Biochemist: What is the target, and where does the binder sit?

Structural biologist: It is adenylyl-sulfate kinase from Streptomyces, possibly just one domain. The binder, a 65-residue miniprotein, lies against a patch of helices, strands and loops.

Biochemist: The target sequence is MLVRPEQCCCGVTVWLTGSPDAGTSPLAHAVAERLRGAGRRVAVLEAVDVRQTGLTAEVLARNGVIVLVSSTAAPYTDSGEAVRERHGRSGMHFLHVHMTTSTANSDQSEVNGLPYASDLIIRPSTPTTSQPASLLLGLLAEKRFVVGAA

The starting binder is MKKKIKLSAKKVEINDETLYVFISLKIEDDGDELPLVPILLSKEDPEESKKSFKKQFKEYYKKYQ

How firm is the evidence?

Structural biologist: The structures and outcomes are all predictions, with no measured affinities behind them. The modelled site includes the target's R36, R40 to A43, and the stretch from R51 to V65.

Biochemist: What does L40V do in the binder's third strand?

Structural biologist: The mutant is level with the start by the score, so it is not kept. Leucine grazes the target's V59, whereas valine rests against N63, and binder L25 gains contact with target L55.

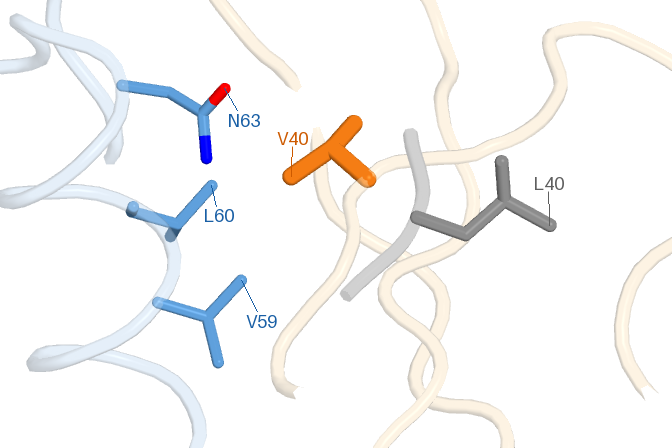
L40V near target V59, L60 and N63, with the old side chain gray, the new orange and target residues blue. Here and below, any dashes link polar atoms that lie close in one sampled model; only those that persist from model to model count as bonds in the text.

Biochemist: And P38S, in the same strand?

Structural biologist: Another tie, so the start stays. Serine trades proline's packing against target L55 and V59 for a hydrogen bond to R62. Binder L40 also takes over L41's contacts with target L60 and N63. The gains and losses may cancel.

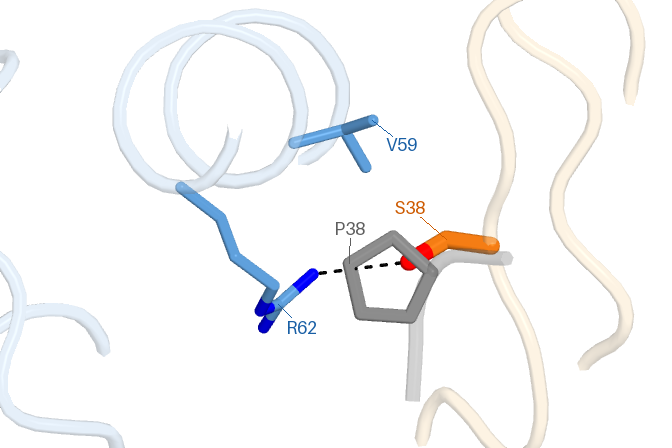
P38S beside target V59 and R62.

Biochemist: What about S8L, K10V, D30S and K62I together?

Structural biologist: This mutant is superior by the score and becomes the best design so far. In the first strand, L8 packs against target Q52, which serine only brushed, while V10 keeps just a light touch on T56. Positions 30 and 62 make no lasting target contact. Leucine's larger nonpolar surface may help, but no mutation is tested alone.

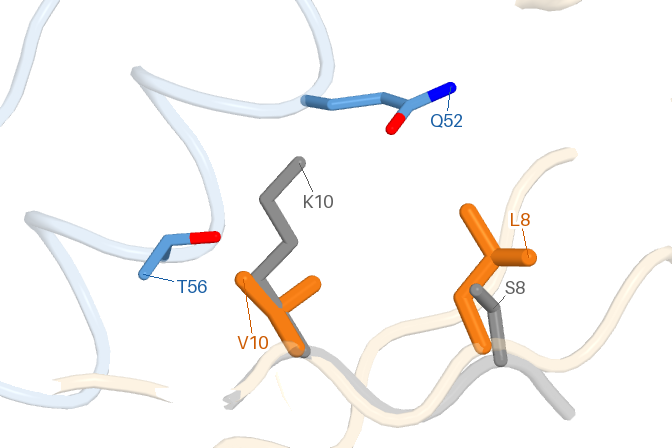
S8L and K10V with target Q52 and T56.

Biochemist: Does S24G change anything?

Structural biologist: By the score it is about equal, and it is left out. Neither serine nor glycine at this second-strand position engages the target.

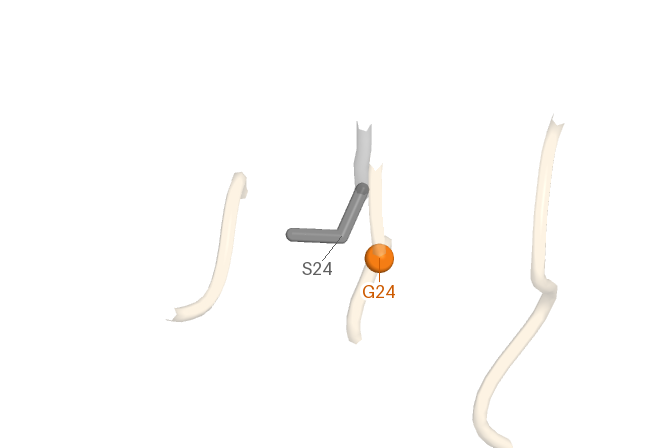
S24G, with no target residue close enough to draw.

Biochemist: How do E33V, P38S, L40V and L41V fare?

Structural biologist: The combination is inferior to the best design so far, and the binder shifts. Loop residue 33 loses a backbone hydrogen bond to target R51, S38 moves from L55 to V59, and V40 makes only glancing contacts. V41 gives up L60 and N63, and binder I14 also leaves L60. Uncovering that leucine could be the cost.

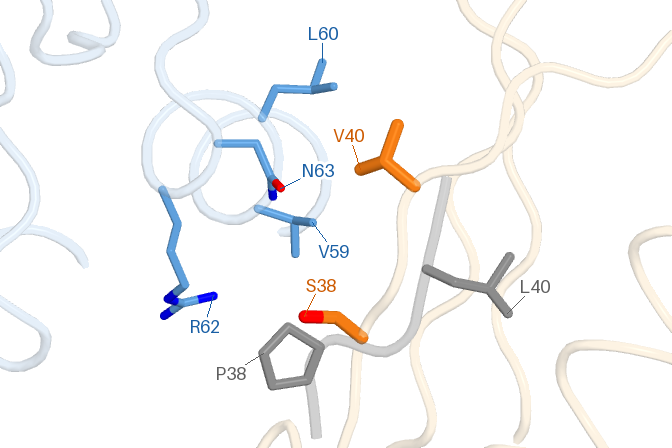
P38S and L40V near target V59, L60, R62 and N63.

Biochemist: And L7V, P35M, P38S and L40V?

Structural biologist: That set is superior by the score, and all four carry forward. Replacing the third-strand prolines removes their packing against target L55, V40 just skims V59, and position 7 stays off the target. The contacts don't explain the gain. Proline lacks a backbone NH for strand pairing, so the replacements might suit the sheet better.

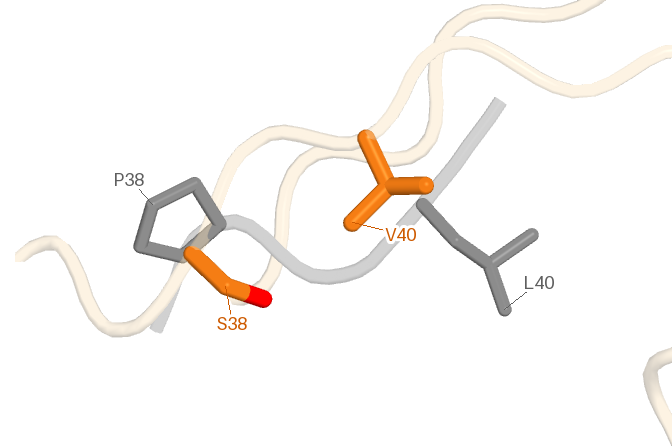
P38S and L40V, with no target residue in drawing range.

Biochemist: What comes of reversing a charge with K43E?

Structural biologist: The score is essentially unchanged, so lysine stays. This binder loop position has no stable target contact with either charge.

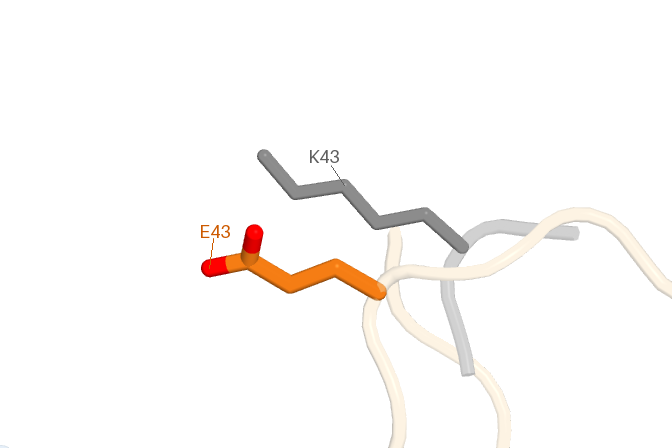
K43E, with no target residue near enough to show.

Biochemist: And K4Y, in the first strand?

Structural biologist: It is far superior by the score and joins the best design so far. Neither residue holds a contact with the target, so the reason is unclear. Tyrosine is common in strands and may support the binder's fold.

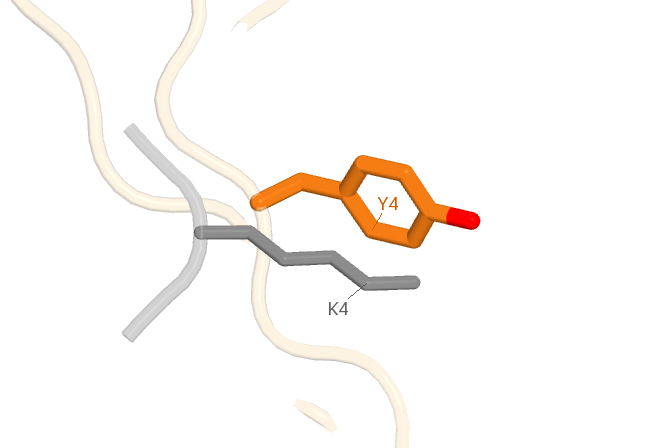
K4Y, with no target residue close enough to draw.

Biochemist: What happens with L19H, I39L, L41V and E59K?

Structural biologist: The mutant is far inferior and is dropped. The binder shifts, and its third strand lets go: positions 36 and 39 leave target L55, 39 also leaves V59, and 41 leaves L60 and N63. H19 grazes R41, and K59 stays clear. New packing from binder V10, V21 and I23 apparently cannot compensate.

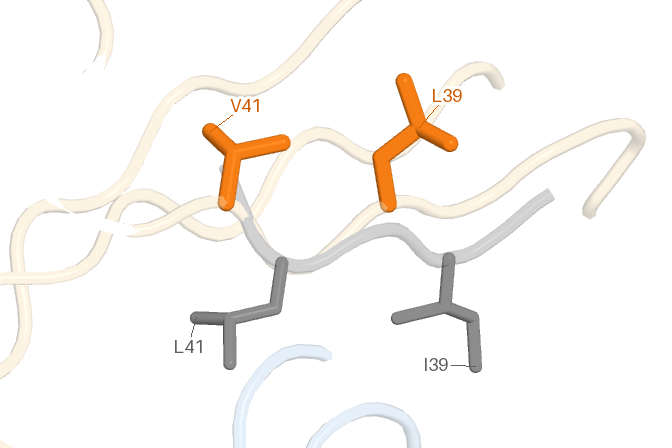
I39L and L41V, with no target residue in drawing range.

Biochemist: How about E13M, I14Q, L34M and L36R?

Structural biologist: By the score this is much inferior, and it adopts a different pose. M13 gains packing on target R36 and a backbone hydrogen bond to V42. However, Q14 abandons L60 and V65 for the G39 to R41 stretch, M34 loses a faint contact with R51, and the arginine at 36 leaves L55. Polar side chains probably suit those nonpolar surfaces poorly, though the blame cannot be divided.

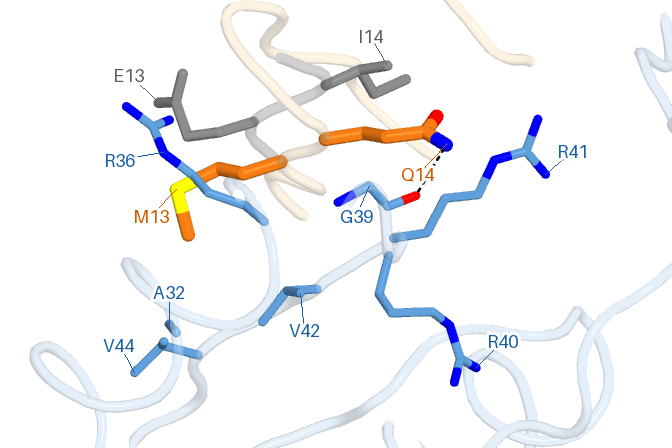
E13M and I14Q near target R36, G39, R40, R41 and V42.

Biochemist: What does L41V do alone?

Structural biologist: It is inferior by the score, so leucine stays. Leucine reaches target L60 and N63, while the shorter valine settles on V59. Binder V12 gains L45, but I14 loses L60 and N15 loses its packing on R41. Leucine's reach seems to help seat the wider interface.

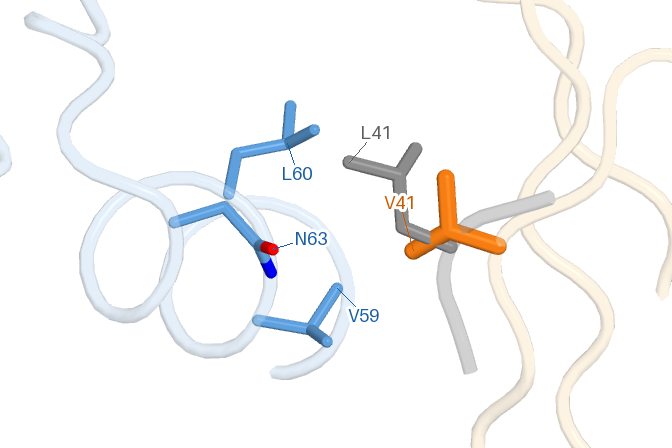
L41V beside target V59, L60 and N63.

Biochemist: And N15W, in the loop after the first strand?

Structural biologist: It is far inferior, with no reliable placement on the target. Asparagine hydrogen-bonds to target R36 and the backbone of R40 and V42, pairs its own backbone with V42, and packs against R36 and R41. Tryptophan is probably too bulky and lacks the amide this network uses.

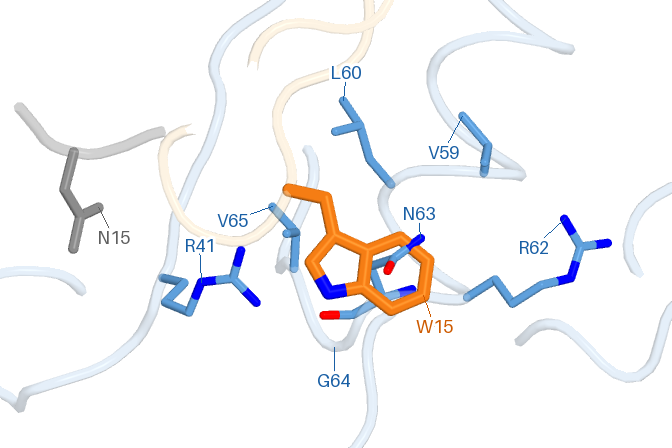
N15W laid onto the earlier pose, near target R41, L60, N63 and V65.

Biochemist: What about I14W next door?

Structural biologist: By the score it too is greatly inferior, and its pose is uncertain. Isoleucine nestles among target R41, L60 and V65. Since tryptophan is also hydrophobic, size or shape is the likely problem.

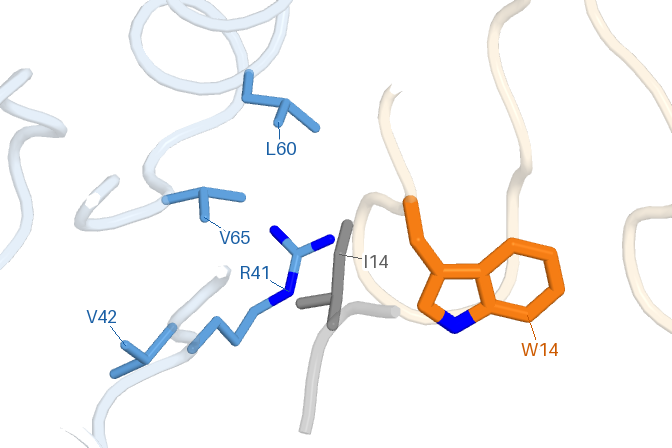
I14W laid onto the earlier pose, among target R41, V42, L60 and V65.

Biochemist: How does L34K fare in the third strand?

Structural biologist: Far inferior to the best design so far. Leucine only brushes target R51, and lysine makes no lasting contact, yet the binder shifts and its I14 comes off L60 and V65. A positive charge near R51 may be unwelcome, or leucine may support the fold.

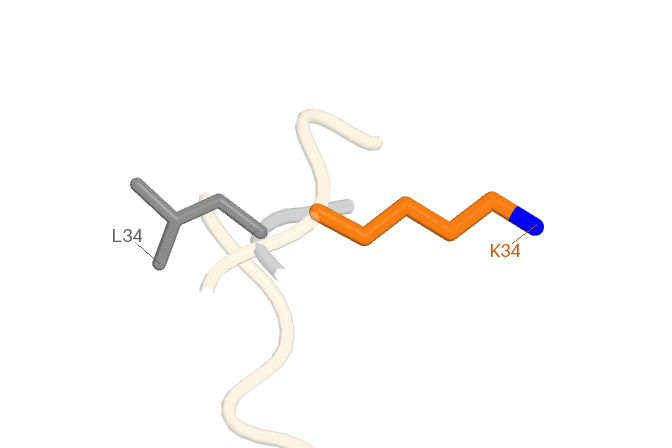
L34K, with no target residue near enough to show.

Biochemist: And V21N, L34H, L36M and L41Q?

Structural biologist: The score marks this mutant as much inferior, and no dependable pose emerges. Previously V21, in the second strand, covers target T56 and V59, L34 skims R51, L36 covers L55, and L41 meets L60 and N63. Three of the replacements are polar, which plausibly spoils a largely nonpolar face.

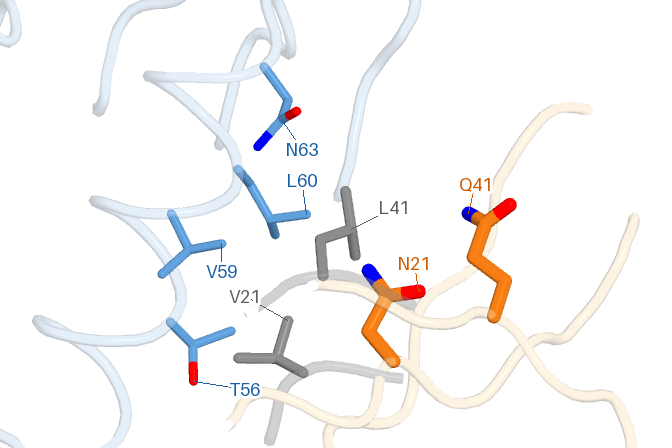
V21N and L41Q with target T56, V59, L60 and N63.

Biochemist: What does L25Q do in the second strand?

Structural biologist: It is inferior by the score. Only a light contact with target R51 disappears, which explains little. Leucine may contribute to the binder's own packing.

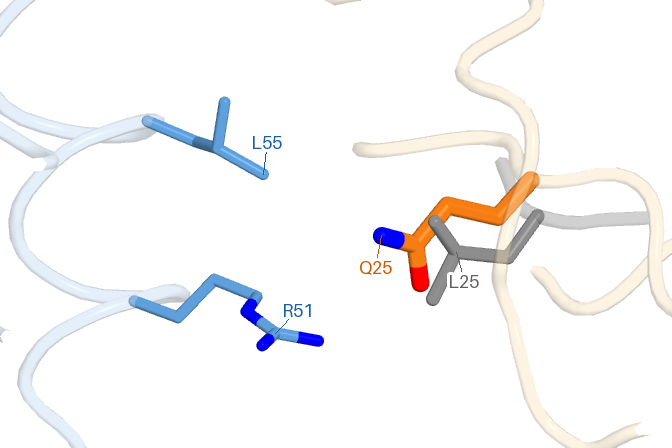
L25Q near target R51 and L55.

Biochemist: And V21A, L36W, I39M and L41H?

Structural biologist: That mutant is far inferior, with a shifted pose. A21 loses target T56 and hardly reaches V59, W36 leaves L55, and H41 leaves L60 and N63. M39 moves onto those two from L55 and V59, while binder I23 and V37 pick up V59. The rearranged packing seems a poor substitute.

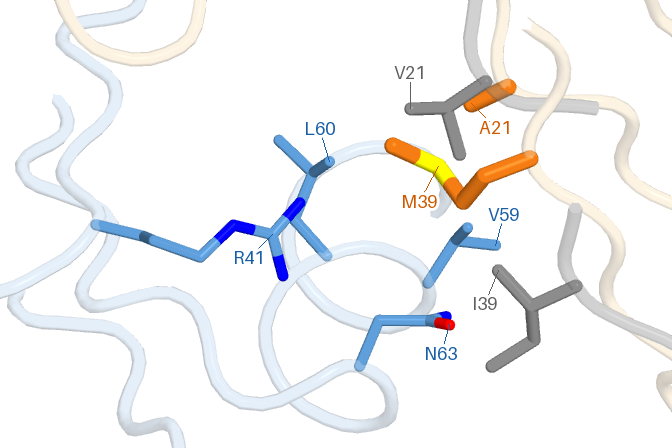
V21A and I39M near target R41, V59, L60 and N63.

Biochemist: Which design is best overall?

Structural biologist: The one carrying K4Y, L7V, S8L, K10V, D30S, P35M, P38S, L40V and K62I. It is far superior to the start by the score, with a confidently predicted interface.

Its sequence is MKKYIKVLAVKVEINDETLYVFISLKIEDSGDELMLVSIVLSKEDPEESKKSFKKQFKEYYIKYQ

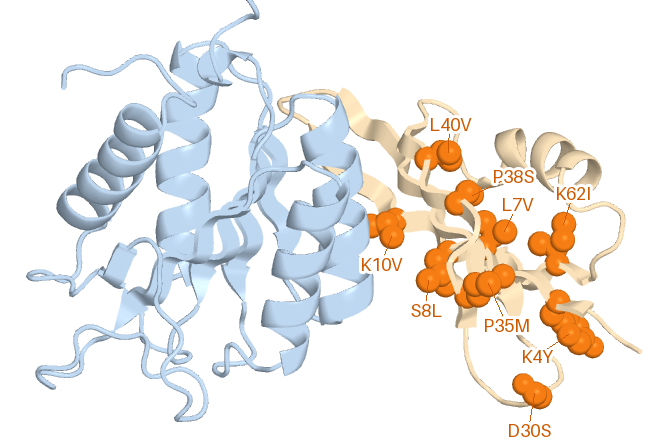
The final complex, with the target pale blue, the binder pale orange and side chains changed from the start as orange spheres.

Biochemist: So what does this target want from a binder?

Structural biologist: The predictions favor medium-sized aliphatic side chains over the target's L55, T56, V59 and L60, supplied by binder V12, V21, I23, L36 and I39, with V10 against Q52. They favor isoleucine at 14 against target R41, L60 and V65, leucine at 41 reaching L60 and N63, and asparagine at 15 hydrogen-bonding to R36 and the backbone of R40 and V42. Tyrosine at 4 and leucines at 25 and 34 are preferred despite little or no target contact. They disfavor tryptophan at 14 or 15, valine at 41, lysine at 34 and glutamine at 25. Polar residues on the nonpolar face also look best avoided, though that rests on combined mutations.